The starting design is a 118-residue nanobody (VHH) against large ribosomal subunit protein bL27 from Leptospira biflexa serovar Patoc.

Target: MATKKGGGSTKNGRDSVSKRLGVKVYGGQQAIAGNIIVRQRGTEYKPGKNVGIGRDHTLYALVDGIVTFEHVTKERQQISVYPKV

Starting nanobody: EVQLVESGGGLVQPGGSLTLSCAASGFEFVFSFMAWYRQAPGKKRELVAGITPDGFPFYMDSVKGRFTISRDNAKNSVYLQMNSLRAEDTAVYYCAAIQTDGKYTRYWGQGTLVTVSS

Structure prediction before any mutation:
């Protein structure tokens, strides 16, 4: 499925999935290793336990488990994945 | 049909080196998170190393500094260079592929046995 975006002169066409930013797995949801948890342009969210960061700042689950958003400071969050028991 | 074919396993002495290879087909390799897992006798299968579609590697603490994961998108292949091998590295090593966008599916190879023994 392609979603056309309004505004600006930029055309992302029908193949814009790799450019979509945002949270892909919400807190409390299960992820498997390799899943993208969030696509971000910068480091809005930091990698926590069992979460890796790619060169483009995408956060990946490194283990199967439950995604948890955690505050590091008042303004900064990290994302961890905790295995289910 | 998705296929992941591991090779390069064998018997090696402690301190030795091996290179594992995984040839992939039947899916969009360039968009996949690729990983090596291992399973020692009597233990659960565990992640060893992973590599993002854009080539960024991740390692578990037990193998950092000794193992190097890499990928060659032109050959649809992922590799694990294992140096300074120890007895506790003995396991069946599995290649895995995870599509990171869209529909998530984890595919497994058949495994290749690595035995580290005198």
């Amino acid at each position: 499925m392609a979603t056309k975006k309004g505004g600006g002169s930029t055309k992302n066409g029908r193949d814009s999935v790799s450019k979509r930013l945002g949270v892909k797995v919400y807190g409390g949801q299960q992820a498997i290793a390799g899943n993208i948890i969030v696509r971000q342009r910068g480091t809005e969210y930091k990698p926590g336990k069992n979460v890796g960061i790619g060169r483009d700042h995408t956060l990946y689950a490194l283990v199967d488990g439950i995604v948890t958003f955690e505050h590091v400071t008042k303004e900064r969050q990290q994302i961890s994945v905790y295995p289910k028991v | 049909e998705v296929q992941l074919v591991e090779s390069g396993g064998g018997l090696v002495q402690p301190g030795g080196s091996l290179t594992l290879s995984c040839a992939a087909s039947g899916f969009e390799f360039v968009f996949s998170f690729m990983a090596w897992y291992r399973q020692a006798p009597g233990k659960k299968r565990e992640l060893v190393a992973g590599i993002t579609p854009d080539g960024f590697p991740f390692y578990m603490d037990s193998v950092k500094g000794r193992f190097t994961i890499s990928r060659d998108n032109a050959k649809n292949s992922v590799y694990l260079q294992m140096n300074s091998l120890r007895a506790e590295d003995t396991a069946v090593y599995y290649c895995a592929a995870i599509q990171t966008d869209g529909k998530y599916t984890r595919y497994w190879g058949q495994g290749t046995l690595v035995t580290v023994s005198s």

Numbering runs sequentially along each chain, without an antibody scheme. The nanobody's CDR3 lies along the target loop from I32 to I36, and its R106 forms a salt bridge with target D64. CDR2 covers target G52 to R55 and joins F33 of CDR1 around target Y60, while framework L47 rests on target L62. All structures and mutation effects here come from computational prediction, and none has been measured.

## Round 1: T100N

T100 in CDR3 sits against target I36 and Y60. With asparagine in its place, affinity is predicted to drop, so the starting design remains the baseline.

The mutant cannot be placed on the target reliably. Losing threonine's methyl group might cost some packing, but there are no trustworthy contacts to check that against.

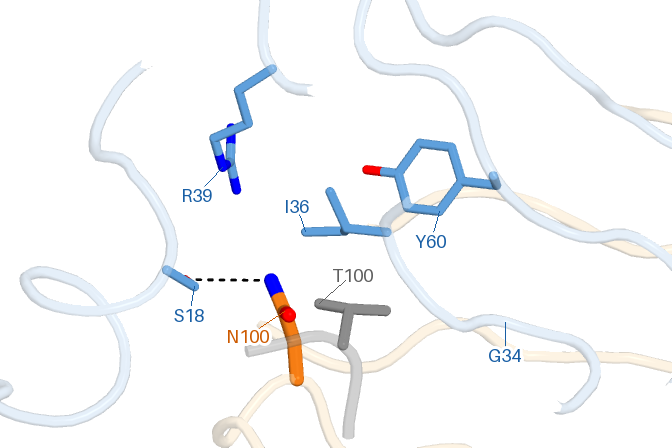
T100N with target S18, G34, I36, R39 and Y60, showing the old side chain in gray, the new one in orange and target residues in blue. Here and below, any dashes link polar atoms that lie close in one sampled model; the discussion ignores those that don't recur across predictions.

## Round 2: Y104A

This mutation removes a CDR3 ring that leans on target N35. The predicted outcome is little change in affinity, and the baseline stays.

The nanobody shifts, bringing A104 against target I32. Binder P53 and T100 leave target Y60, while binder F58 picks it up and binder F31 reaches target K5. These gains and losses may roughly cancel.

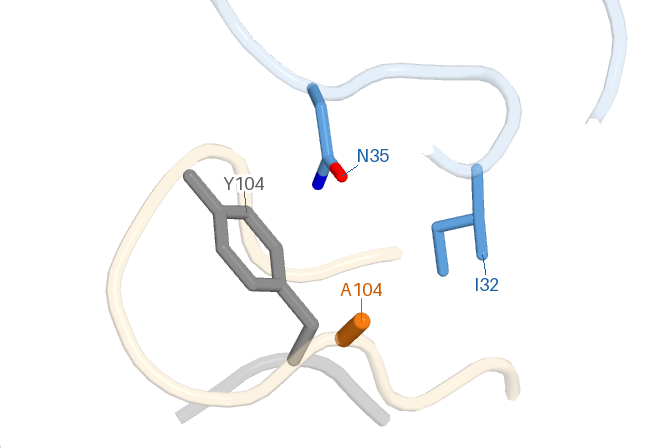
Y104A with target I32 and N35, the old binder overlaid on the new pose.

## Round 3: D54Y+T100V

D54 in CDR2 touches target R55 and lies near the like-charged target D56, while binder T100 contacts target I36 and Y60. Introduced into the baseline, the pair produces a large loss in predicted binding and is dropped.

No dependable pose emerges. The cause could be the added bulk at 54, the missing hydroxyl at 100, or both.

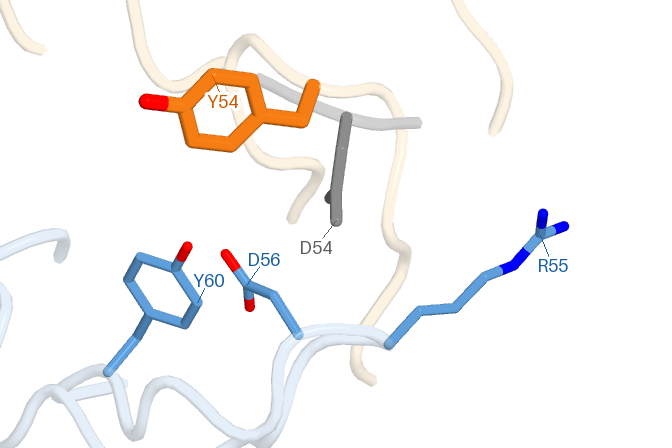
D54Y with target R55, D56 and Y60.

## Round 4: I98T

Now consider I98 in CDR3, which rests on target A33 and G34. Changing it to threonine helps predicted binding, and I98T enters the baseline.

T98 keeps both contacts, adds target I32 and hydrogen bonds to the backbone of target A33. Binder F33 also reaches A33. Threonine is branched like isoleucine, so it probably preserves the fit while giving the loop's backbone a polar partner.

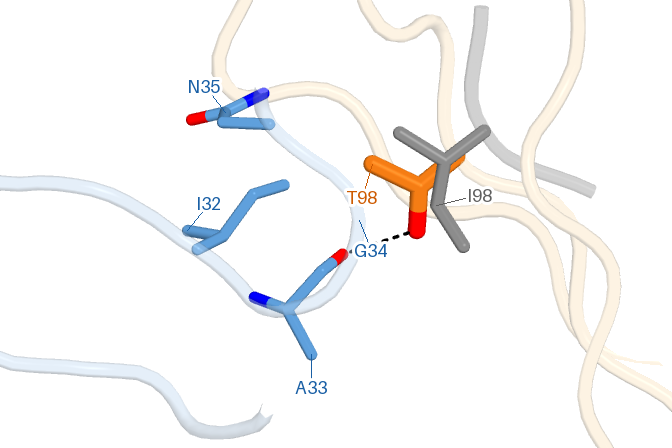
I98T with target I32, A33, G34 and N35.

## Round 5: T100N

In the new baseline, binder T100 touches target I36 and Y60 and shares a main-chain hydrogen bond with I36. With T100N, the modelled association seems to hold, and the baseline is unchanged.

N100 hydrogen bonds to the backbones of target G34 and I36, and through its own backbone to target S18. It contacts target N35 and I36 but leaves Y60. The new bonds may make up for what threonine supplied.

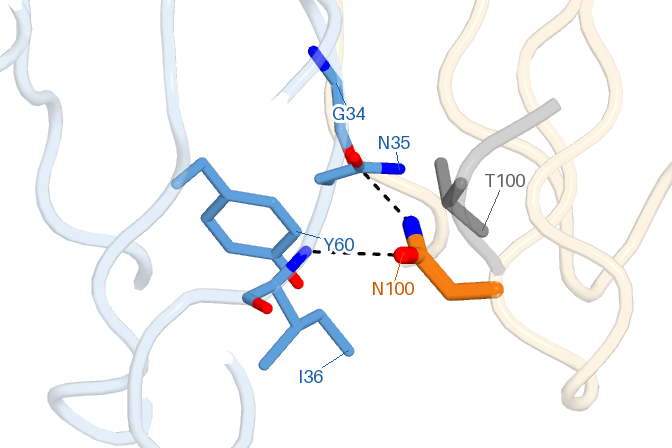
T100N with target G34, N35, I36 and Y60.

## Round 6: F58V+Y104P

F58 in CDR2 spans target G52, I53 and L62. Binder Y104 now lies against target Q30 and A31, hydrogen bonding to the Q30 backbone. If both are replaced, affinity is expected to fall, so neither mutation is kept.

The pose moves, V58 holds only target L62, and P104 meets target N35. Binder T100 also loses its main-chain bond to target I36. Valine's shorter reach and proline's constraint on the loop are both plausible causes.

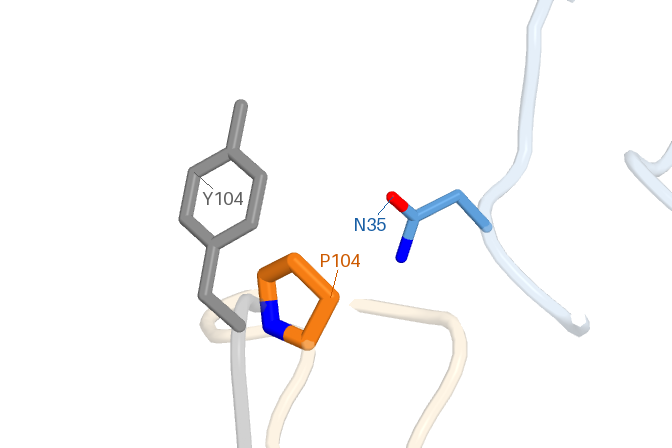
Y104P with target N35, the old binder overlaid on the new pose.

## Round 7: D54E

Binder D54 makes a backbone hydrogen bond to target R55 and is still close to target D56. For glutamate, the prediction is a gain in affinity, and D54E joins I98T in the baseline.

E54 loses that bond and stays near D56, so its own contacts don't explain the gain. Binder F33 and F58 both settle onto target Y60 as binder P53 leaves it, which suggests an indirect benefit through aromatic packing.

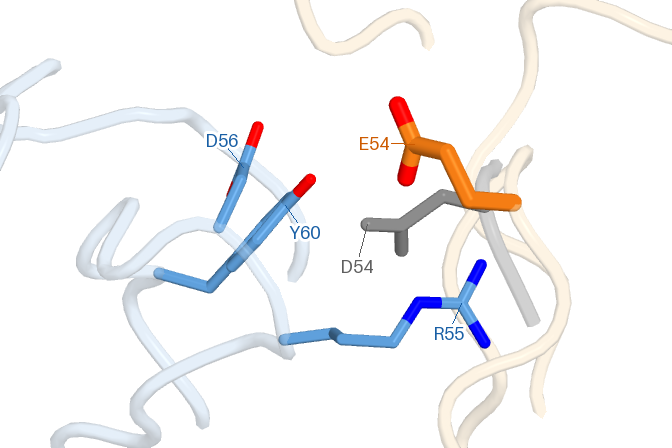
D54E with target R55, D56 and Y60.

## Round 8: F33Y

F33 in CDR1 lies against target G34 and Y60. Adding a hydroxyl to its ring produces a large loss in computed binding, so phenylalanine stays.

There is no reliable pose to inspect. The ring tip may sit where a hydroxyl finds neither room nor a hydrogen bond partner.

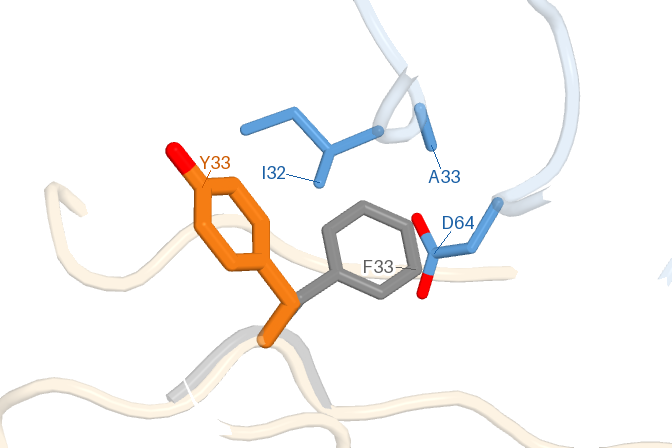
F33Y with target I32, A33 and D64, the old binder overlaid on the new pose.

## Round 9: F58V+T100N

Here binder F58 covers target G52, I53, Y60 and L62, and binder T100 holds target I36 by packing and a main-chain bond. Mutating both hurts predicted binding badly, and the pair is discarded.

The complex is too uncertain to read. Disturbing CDR2 and CDR3 together may leave too little to anchor the nanobody, though the two effects can't be separated here.

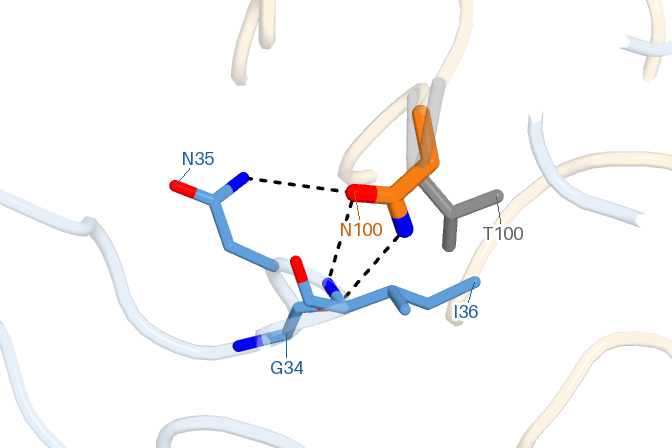
T100N with target G34, N35 and I36, the old binder overlaid on the new pose.

## Round 10: Y104A

Binder Y104 touches target Q30 and bonds to its backbone. With alanine there, the modelled association seems to deteriorate, and the baseline stands.

A104 touches target I32 instead, and binder F56 comes away from target G54 and R55. Tyrosine had no Q30 bond to lose in round 2, which may be why removing it costs more now.

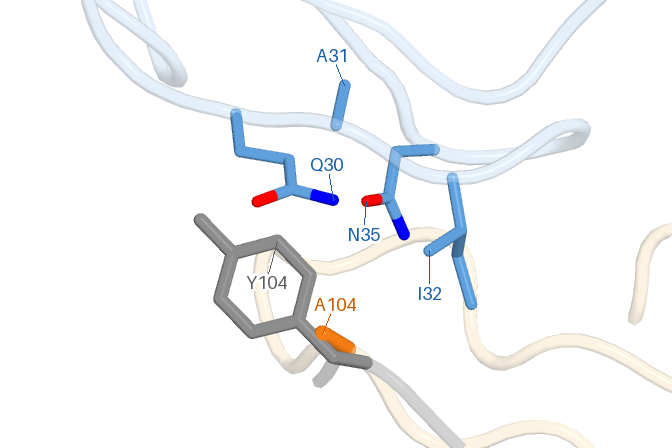
Y104A with target Q30, A31, I32 and N35.

## Round 11: F56M

F56 in CDR2 lies over target G54 and R55. On a switch to methionine, predicted affinity stays about where it is, and the mutation is not adopted.

M56 only grazes target I53 and G54. Binder F58 loses target G52 and I53, binder F33 trades target Y60 for A33 and L62, and binder P53 regains Y60. This repacking may offset the missing ring.

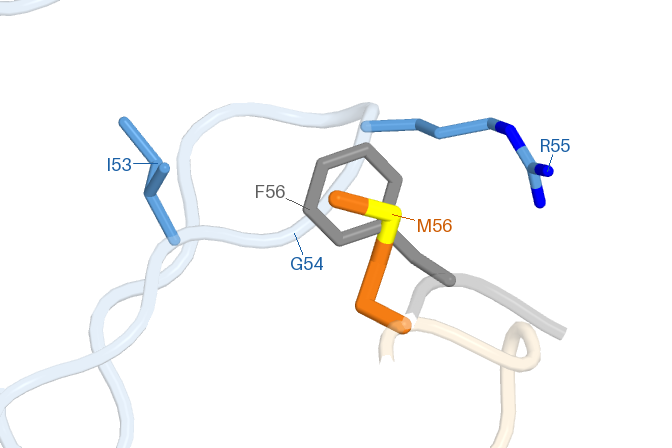
F56M with target I53, G54 and R55.

## Round 12: T100N

Binder T100 still has its packing and main-chain bond with target I36. For T100N alone on this baseline, the predicted result is a loss of affinity, so threonine remains.

N100 hydrogen bonds to target N35 and to the backbones of G34 and I36. However, the main-chain pairing goes, binder Q99 loses its backbone bond to target N35, and binder Y104 stops packing against target Q30. Asparagine seems to rearrange CDR3, a trade that at best breaks even.

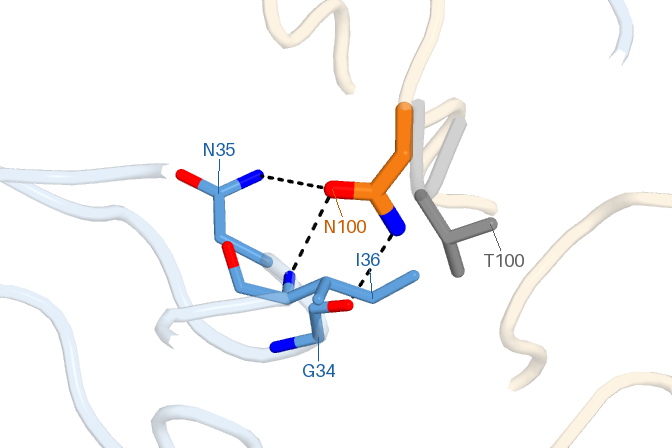
T100N with target G34, N35 and I36, the old binder overlaid on the new pose.

## Round 13: T52S+Y104L

T52 in CDR2 touches target Y60, while binder Y104 contacts target Q30 and bonds to its backbone. Together the two mutations produce a gain in predicted binding, and both enter the baseline.

S52 still touches Y60. L104 gives up the hydrogen bond but lies across target Q30, A31 and I32. Leucine plausibly suits this partly nonpolar stretch, although this round alone cannot assign the credit.

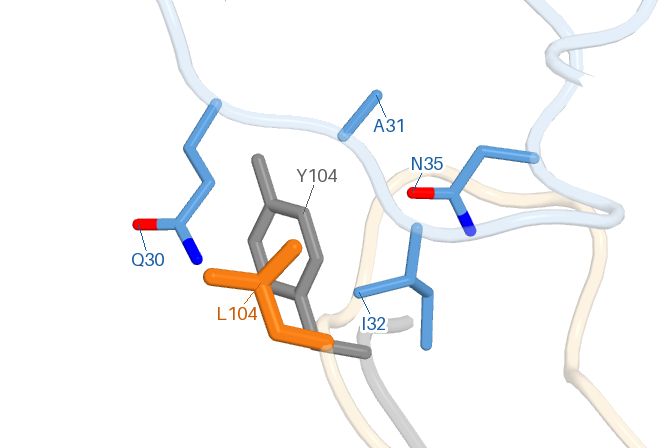
Y104L with target Q30, A31, I32 and N35.

## Round 14: T100F

Back to binder T100, which sits against target I36 with their backbones bonded. Phenylalanine here hurts predicted binding severely and is not kept.

No credible pose results. A large ring probably cannot fit where the two main chains run so close.

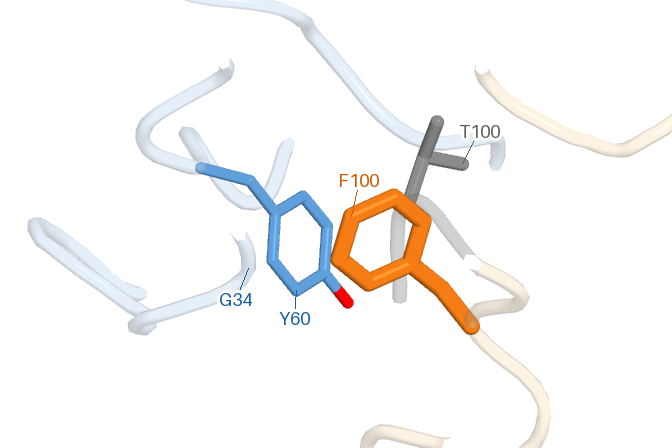
T100F with target G34 and Y60, the old binder overlaid on the new pose.

## Round 15: S52T

Binder S52, which touches target Y60, reverts to threonine. With S52T, the computed association seems to hold, and the baseline keeps serine.

T52 touches Y60 too. Binder E54 gains a salt bridge with target K19, while binder R106 loses contact with target I32. Since the reversion matters so little, Y104L probably accounts for the gain in round 13.

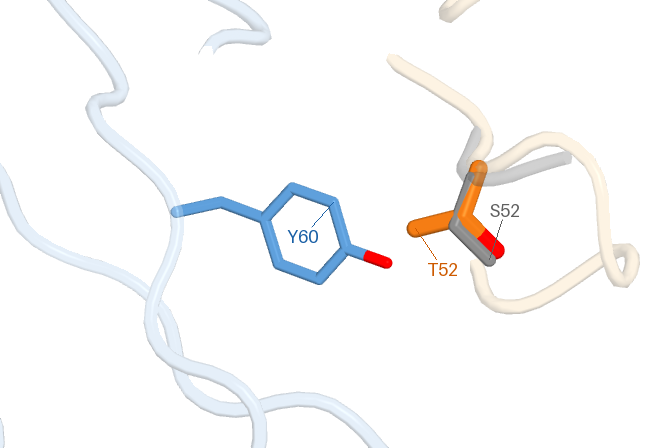
S52T with target Y60.

## The best design and what the target favors

The best design carries T52S+D54E+I98T+Y104L and is predicted to bind far better than the start. Its interface, in which binder E54 hydrogen bonds to target Y60, is modelled with moderate confidence.

Final nanobody: EVQLVESGGGLVQPGGSLTLSCAASGFEFVFSFMAWYRQAPGKKRELVAGISPEGFPFYMDSVKGRFTISRDNAKNSVYLQMNSLRAEDTAVYYCAATQTDGKLTRYWGQGTLVTVSS

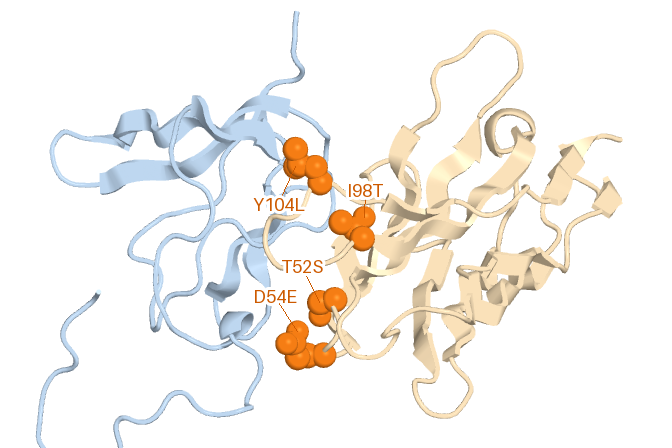
The final complex, with the target pale blue, the binder pale orange and side chains that differ from the start as orange spheres.

Along target Q30 to I36, the predictions favor a CDR3 that combines backbone hydrogen bonds with compact packing. That means threonine at binder positions 98 and 100, and leucine at 104. The backbones of binder Q99 and K103 bond to target N35, and binder R106 pairs with target D64, though none of these was varied.

Around target Y60 and L62, they favor phenylalanine at binder 33 and probably at 58, which was only changed in pairs. Glutamate is preferred to aspartate at binder 54, while 52 accepts serine or threonine and 56 accepts phenylalanine or methionine.

The predictions argue against tyrosine at binder 33, phenylalanine at 100, and the tested pairs containing F58V or D54Y. Asparagine at 100 and alanine at 104 are neutral at best, and their cost depends on the rest of the nanobody.